The surface this nanobody covered ran across helices, strands and loops of a GCN5-related N-acetyltransferase from Haliscomenobacter, and mixed aromatic and aliphatic side chains with polar and charged ones. All structures and effects on binding described here came from a prediction model, not from bench experiments.

Target sequence: MIRIERVFPKDILTLQKVVKETYLPYFRYLWHDEGKAYLAAMNDLFVLNQHLQNPFNQYYFACNEQGEILGYLKIILFAPVPEEDLPLALCIDKLYLYEAARGKGIGKALMNFAETKAREEDPQINCLWLRVMDSNPYNLDFYAKHGFNVLHKRWLDLPQMKEEYRGILTMVKKI

Starting nanobody: QVQLQESGGGLVQPGGSLRLSCAASGTTIKDHFMGWYRQAPGKERELVASIELFGGKLYAESVEGRFTISRDNVKNTLYLQMNSLKPEDTAMYYCRDFWDGSWGQGTQVTVSS

Predicted structure:
């Protein structure tokens, strides 16, 4: 049994630790610098604090019965799908698990939580969307099996990222 | 090597508007995580607006609803539209590329009657 708990500003140092620990082991290979610039940018305390103070940026920990953190979810409410006229959407911005938590249905539980959150927030929210690297067939297959369809693809213009990994897909699930 | 050049600062009366520009060279800034900071005399630099990897925009509470960050990929330029300016907005404004830690030299904004 897992619990999904909202992260608040008081938890910011724990969040910073979890973000680093769930990202680097699995995604450092995307970057020429092994993810150093990514973490310096995305895991900066000022940036995390701004996220936590915005009521539409919501972080959640997935926890086991012992209170151990298994992974986290970040959602953005009322985040329009890029390049589309779909203003009432929820973005699944980040969904990361520790390795020991993979393959145990926790990712599905976080996805279902995000969908439920969208419905509870505003019944006019009619889709979920996310981005996934085109070079990550496991994650692409995971989201496809959960009802997401590729909407469009583009190339990231990020010289810090290895060239072969710069393709990114926007996927949408209508709800 | 990324180089950032801010412009568009100046003296303006309370309630006025300014648009700051940050021209980038040495890289394209499309998809870069970038932000605008400001520093008033005797205070630490504070982040006032950012545009994240994938386009999400965040604002400090003190400027929410008044400032708008945007990016023009053709001109390779980051913007900060500042409306309803207050004396408290008086500061040196800096553009930053979070990816390599680059800062511009800054542009002064002074709001006074």
């Amino acid at each position: 049994m897992i619990r999904i708990e909202r992260v608040f500003p008081k938890d910011i140092l724990t969040l910073q630790k979890v973000v680093k620990e769930t990202y680097l082991p699995y995604f450092r290979y995307l970057w020429h610098d092994e993810g150093k610039a990514y973490l310096a940018a995305m895991n900066d305390l000022f940036v995390l604090n701004q996220h936590l103070q915005n009521p539409f940026n919501q972080y959640y920990f997935a926890c086991n019965e012992q209170g151990e953190i298994l992974g986290y979810l970040k959602i953005i409410l009322f985040a329009p799908v890029p390049e589309e006229d779909l203003p009432l959407a929820l973005c699944i911005d980040k969904l990361y698990l520790y390795e020991a938590a993979r393959g145990k249905g926790i990712g599905k539980a976080l996805m279902n939580f995000a969908e439920t959150k969208a419905r509870e927030e505003d019944p006019q929210i009619n889709c979920l969307w996310l981005r996934v690297m085109d070079s990550n067939p496991y994650n692409l297959d995971f989201y496809a099996k959960h009802g997401f369809n590729v909407l469009h693809k583009r190339w990231l213009d990020l010289p810090q990222m290895k060239e072969e990994y710069r393709g990114i897909l926007t996927m949408v699930k209508k709800i | 090597q990324v180089q950032l050049q801010e412009s568009g600062g100046g003296l303006v009366q309370p309630g006025g508007s300014l648009r700051l520009s940050c021209a980038a060279s040495g890289t394209t800034i499309k998809d870069h995580f970038m932000g605008w900071y400001r520093q008033a005399p005797g205070k630490e630099r504070e982040l006032v607006a950012s545009i994240e990897l994938f386009g999400g925009k965040l604002y400090a509470e003190s400027v929410e609803g008044r400032f708008t960050i945007s990016r023009d990929n053709v001109k390779n330029t980051l913007y900060l539209q500042m409306n309803s300016l207050k004396p408290e907005d008086t500061a040196m404004y800096y553009c930053r590329d979070f990816w390599d830690g680059s800062w511009g030299q800054g542009t002064q904004v002074t709001v006074s009657s």

Numbering is sequential along each chain, with no antibody scheme. Each variant was made from, and compared with, the best design so far, called the reference.

F33R/K57T was predicted to bind far more tightly than the start, which the model could not place with confidence. In CDR1, Arg33 hydrogen bonded to the target's Ala41 backbone and His51 and lay against Met42, while Thr57 in CDR2 only grazed the target. Arginine combines a long aliphatic stem with a hydrogen-bonding tip, which plausibly suited this mixed patch, though neither mutation was tested alone. Both were carried forward in the new reference.

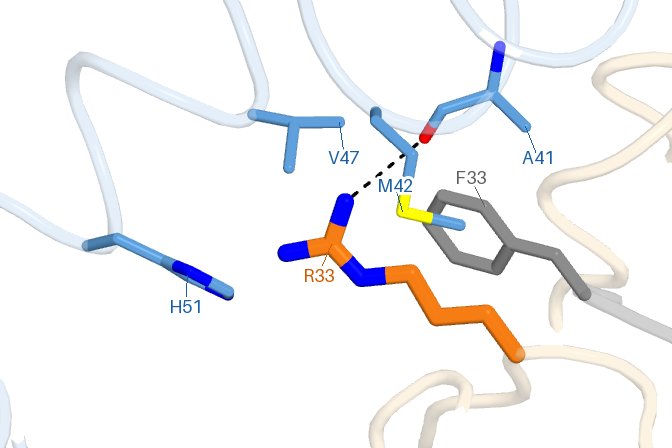
F33R near Ala41, Met42 and His51, with the old side chain gray, the new one orange and target residues blue. Dashes in these pictures mark polar contacts in a single prediction; the description keeps to bonds found in a majority of the models.

D31E/S50R/L53Q/G56N was far inferior by the score, with no reliable binding mode. The binder's Asp31 had formed a salt bridge with the target's Arg154 and a hydrogen bond to the Asp157 backbone, and binder Leu53 had rested on target Tyr38 and Met42. Lengthening the acid or making a hydrophobic contact polar could have hurt, as could enlarging the lightly engaged Ser50 and Gly56.

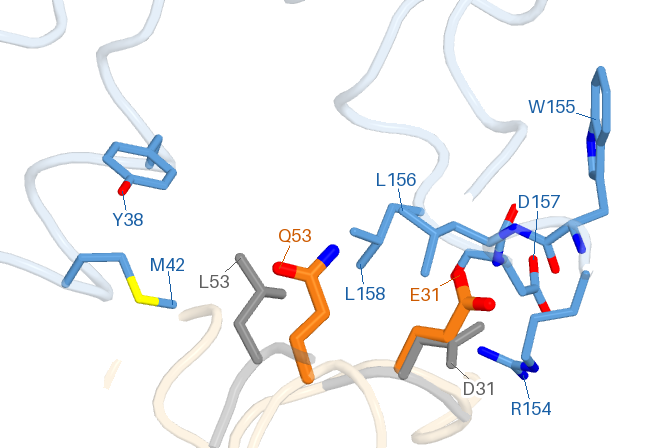
D31E and L53Q on the reference pose, near target Tyr38, Met42 and Arg154.

With R33Y/F54N, predicted binding was much weaker, and the placement became uncertain. The variant gave up Arg33 along with the Phe54 ring, which had lain against the target's Arg131 and Ile168. Asparagine offers little nonpolar surface in exchange, but either loss could have been responsible.

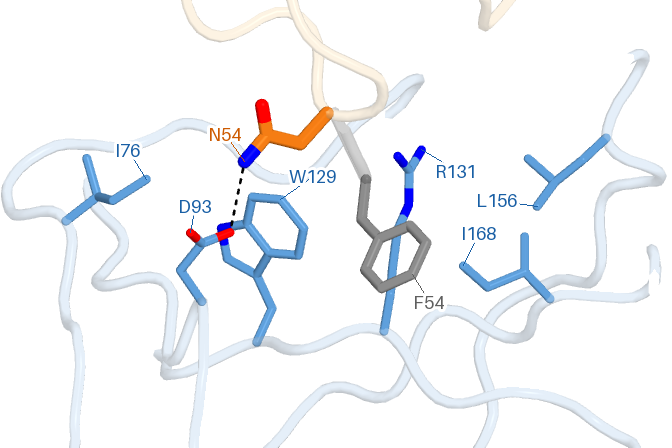
F54N near target Trp129, Arg131 and Ile168.

K30S/D31Y/R33F/G56P was predicted to bind far more weakly and had no dependable pose. It removed three charges from CDR1, including Asp31 with its salt bridge and Arg33 with its hydrogen bonds. That was a plausible cause, although the CDR2 proline confounded the comparison.

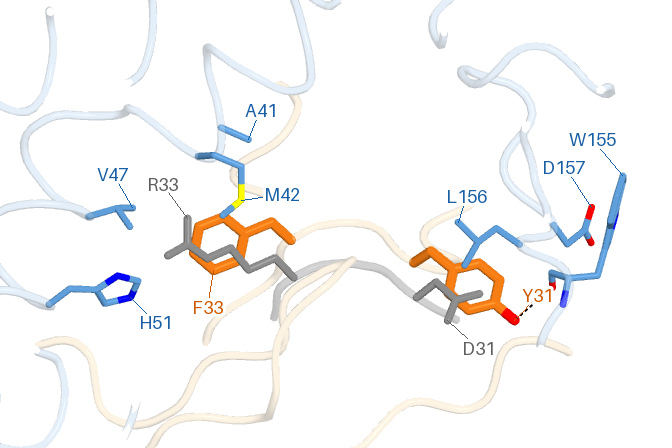
D31Y and R33F near target Ala41, Met42, His51 and Asp157.

G56P alone was also far inferior by the score. Gly56 had only brushed the target's Ile76, Cys91 and Trp129, and with proline the model no longer settled on a complex. Proline restricts the backbone, which this version of CDR2 may not have accommodated, but the contacts themselves offered no explanation.

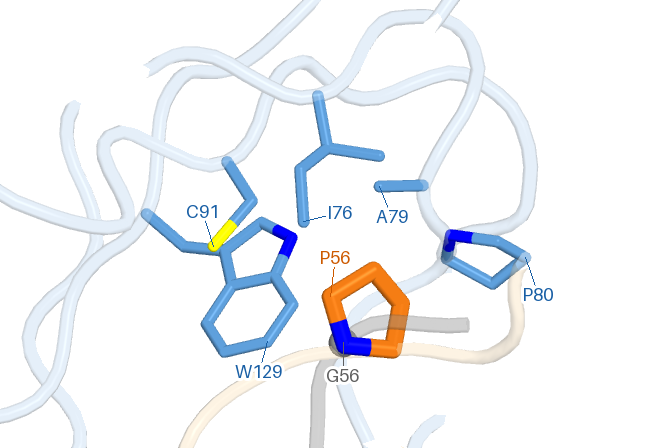
G56P near target Ile76, Cys91 and Trp129.

For F54Y/Y59E, predicted binding was much weaker, with no trustworthy placement. Tyrosine added a hydroxyl to the ring that had contacted the target's Arg131 and Ile168. Binder Tyr59 had made a backbone hydrogen bond with target Asn54, which glutamate could in principle retain, so the cause remained unclear.

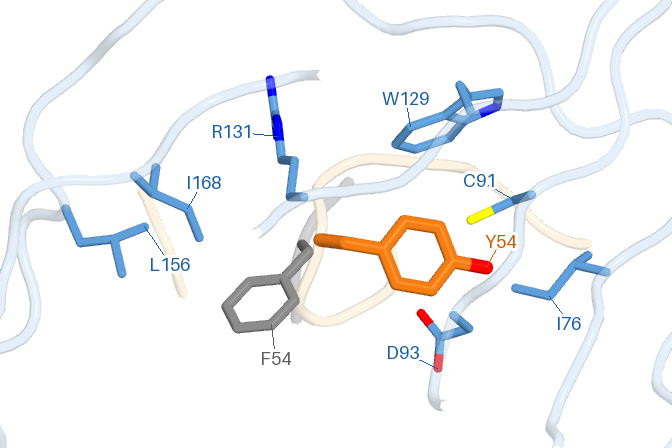
F54Y on the reference pose, near target Asp93, Arg131 and Ile168.

F54W was superior by the score and became the reference. Trp54 kept the backbone hydrogen bond with the target's Arg131 and the packing against Arg131 and Ile168, and it also reached Met133 and Leu156. The larger ring probably helped by covering more of this largely nonpolar patch.

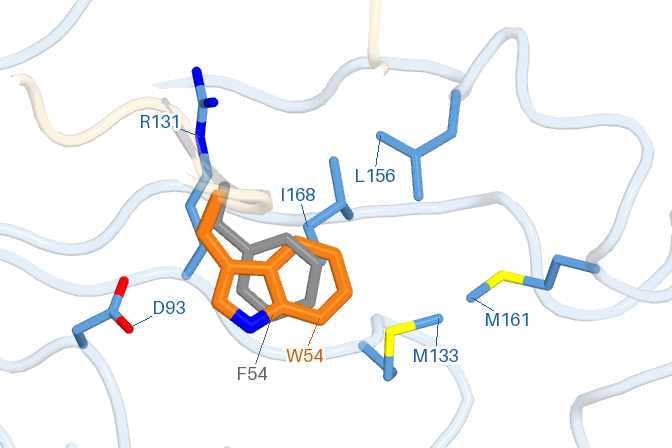
F54W near target Arg131, Met133, Leu156 and Ile168.

T28R was predicted to bind much more weakly, and the pose became unreliable. Thr28 had made only glancing contact with the target's Asp157. An arginine near an aspartate might look attractive, yet no benefit appeared, and so slight a contact did not explain the drop.

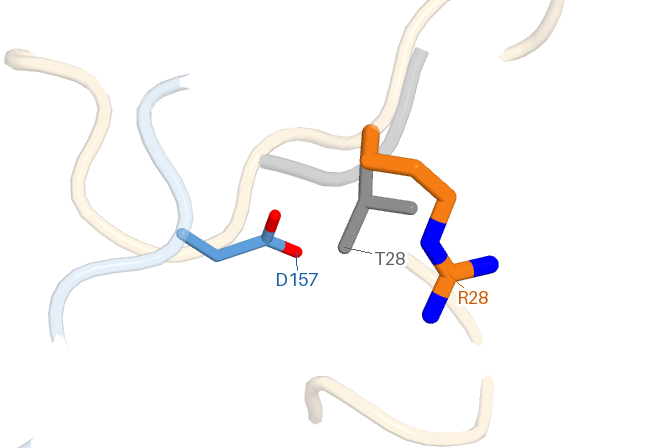
T28R beside target Asp157.

D31S/L53N/Y59S/R96K was far inferior by the score and could not be placed confidently. Serine could not replace Asp31's salt bridge to target Arg154, and asparagine was a polar substitute for Leu53 against target Tyr38 and Met42. These seemed likelier causes than changing Tyr59, which bonded through backbone, or the marginally involved Arg96, but none was isolated.

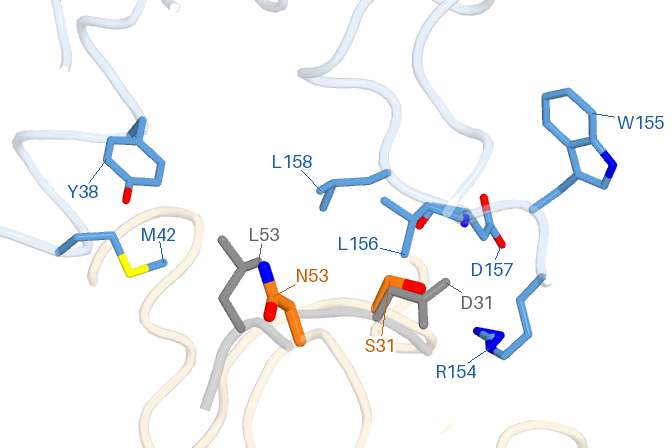
D31S and L53N on the reference pose, near target Tyr38, Met42 and Arg154.

K30R/R33N/G56D/L58Y gave much weaker predicted binding, in a shifted pose. The binder's Asn33 still bonded to the target's Ala41 backbone but lacked arginine's contacts with Met42 and His51. Binder Asp56 sat near the like-charged target Asp93, and Tyr58 hydrogen bonded to target Asn57 but lost leucine's packing on Asn54, Phe56 and Ile76. Binder Glu52 also lost its salt bridge to target Lys74. New hydrogen bonds, including one from Arg30 to the target's Trp155 backbone, apparently did not compensate.

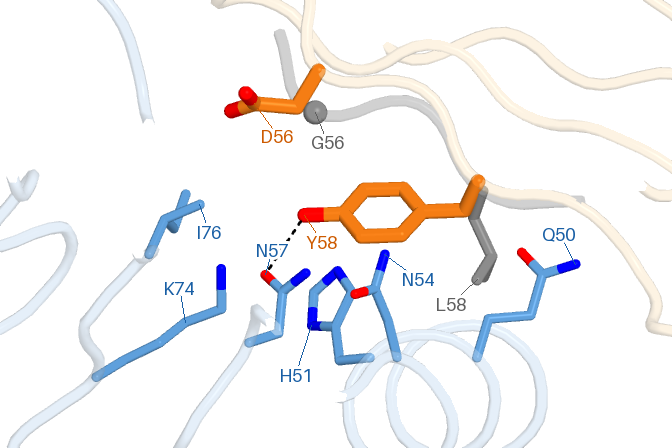
L58Y and G56D, with the old binder laid onto the new pose, near target His51, Asn57 and Ile76.

D100H was predicted to bind far more weakly and left the complex poorly defined. Asp100 in CDR3 had no consistent contact with the target, so any effect was presumably indirect, perhaps through loop shape or overall charge.

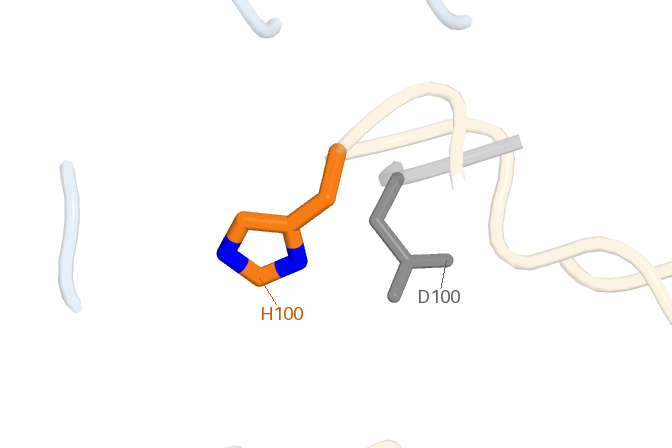
D100H, with no target residue close enough to draw.

With D31Y/H32N/R33Y/F98L, predicted binding was much weaker and no convincing pose emerged. Asp31 and Arg33 were again replaced by aromatics, which probably suited their polar partners poorly. The variant also changed the peripheral His32 and shrank Phe98, which had contacted target Ala41 and Val47, so the blame could not be divided.

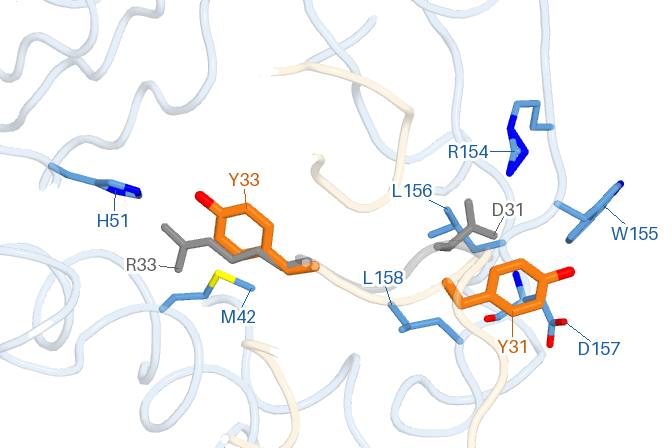
R33Y and D31Y on the reference pose, near target Met42, His51 and Arg154.

T28R/L53F was far inferior by the score, again without a secure placement. Phenylalanine kept position 53 hydrophobic where leucine had met the target's Tyr38 and Met42. Since T28R had been very damaging alone, this result said little about the ring.

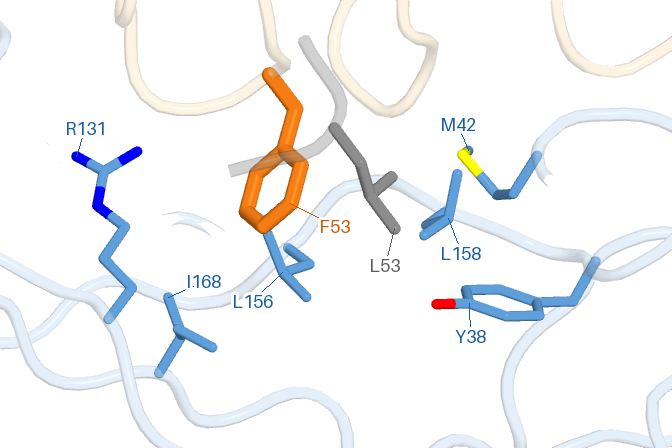
L53F on the reference pose, near target Tyr38, Met42 and Leu158.

E52Q/L53W/G56Y/L58Q was predicted to bind much more weakly, with an unresolved binding mode. It neutralized Glu52, the partner of target Lys74, and put a polar group where Leu58 had nestled among target His51, Asn54, Phe56, Asn57 and Ile76. Two large rings could also have crowded CDR2.

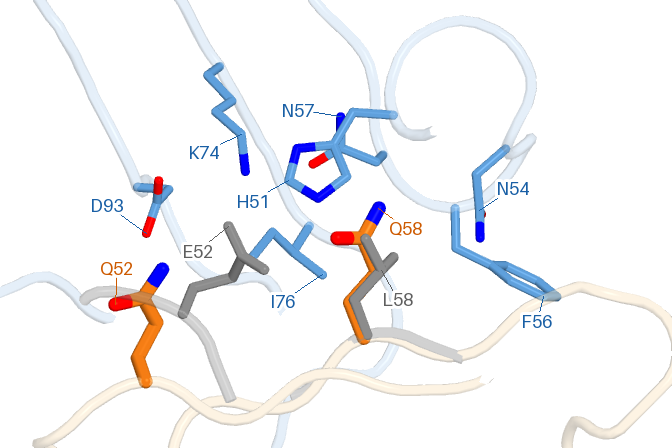
L58Q and E52Q on the reference pose, near target His51, Phe56 and Lys74.

For K30S alone, predicted binding was far weaker and confidence in the pose vanished. Lys30 had been close to the target's Arg154, so removing its charge might have seemed helpful. It had also lain against target Asp157, however, and that contact may have mattered more than the repulsion.

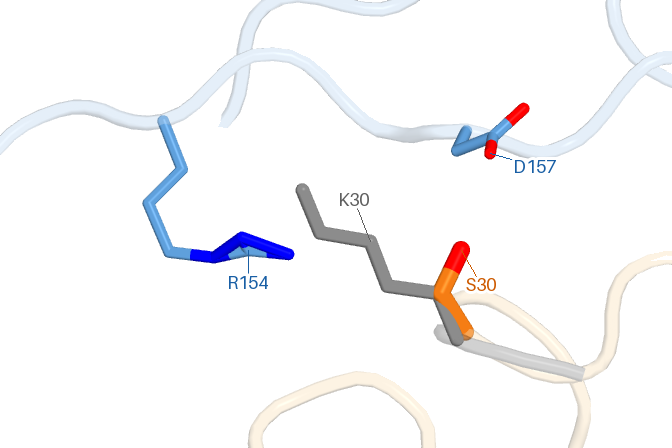
K30S on the reference pose, near target Arg154 and Asp157.

L53F/W54F/G56P/F98N was predicted to bind more tightly and became the reference. Phe53 kept the target's Tyr38 and Met42 and added Leu158. The restored Phe54 gave up target Met133 but held Arg131, Leu156 and Ile168. Pro56 packed against target Ile76, Cys91 and Trp129, where glycine had made only faint contacts, and Asn98 retained target Val47 but not Ala41. Elsewhere, binder Arg96 gained a salt bridge to target Asp44, while binder Glu52 lost both its bridge to Lys74 and its unfavorable proximity to Asp93.

G56P had been very harmful in an earlier reference that also had Phe54, so its acceptance here probably depended on L53F, F98N or both. The gain could be credited only to the combination.

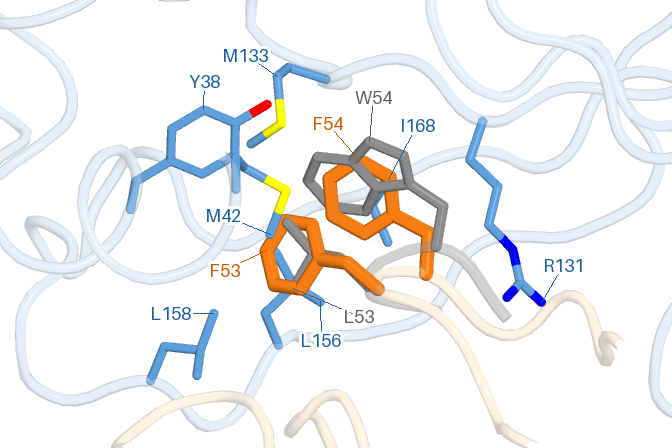
W54F and L53F near target Tyr38, Met42, Arg131 and Leu158.

D31P was far inferior by the score. Asp31 had bridged to the target's Arg154, bonded to the Asp157 backbone and touched Leu156 and Leu158, whereas proline made no lasting contact. Binder Phe54 also left target Arg131 for Trp31, Tyr38 and Met161. This suggested that Asp31 helped hold neighboring parts of the interface in place, although proline could also have distorted CDR1.

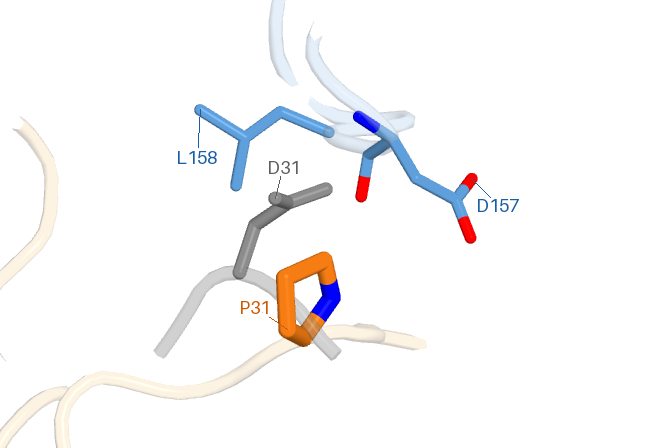
D31P, with the old binder laid onto the new pose, near target Asp157 and Leu158.

The best design overall carried F33R/K57T/L53F/G56P/F98N, with position 54 back at its original phenylalanine. It was far superior to the start by the score and had a confidently modelled interface.

Final nanobody: QVQLQESGGGLVQPGGSLRLSCAASGTTIKDHRMGWYRQAPGKERELVASIEFFGPTLYAESVEGRFTISRDNVKNTLYLQMNSLKPEDTAMYYCRDNWDGSWGQGTQVTVSS

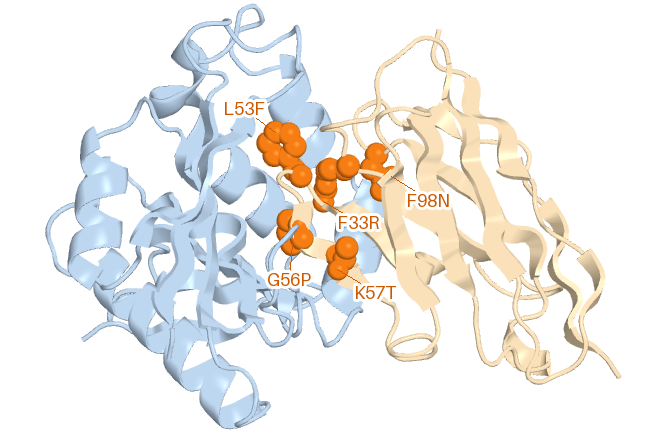
The final complex, with the target pale blue, the binder pale orange and side chains that differ from the start as orange spheres.

For this target, the predictions favored a charged CDR1: Lys30 beside the target's Arg154 to Asp157 stretch, Asp31 paired with Arg154, and Arg33 reaching the Ala41 backbone and Met42. In CDR2 they favored hydrophobic side chains, with Leu or Phe at 53 against target Tyr38 and Met42, Phe or Trp at 54 against Arg131 and Ile168, and Leu58 near target Phe56. Binder Glu52 added a hydrogen bond to target His51. The final model also used binder Arg96 against target Asp44, Trp99 against the patch around target Trp31 and Tyr38, and framework Tyr37 and Trp103 against target Phe46, though these roles were not tested individually.

The predictions argued against T28R, K30S, D31P and D100H, each very harmful alone. Less directly, they disfavored replacing Arg33, putting small polar residues at 53 or 54, and placing an acid at 56 near target Asp93. Proline at 56 was favored only together with its accompanying mutations.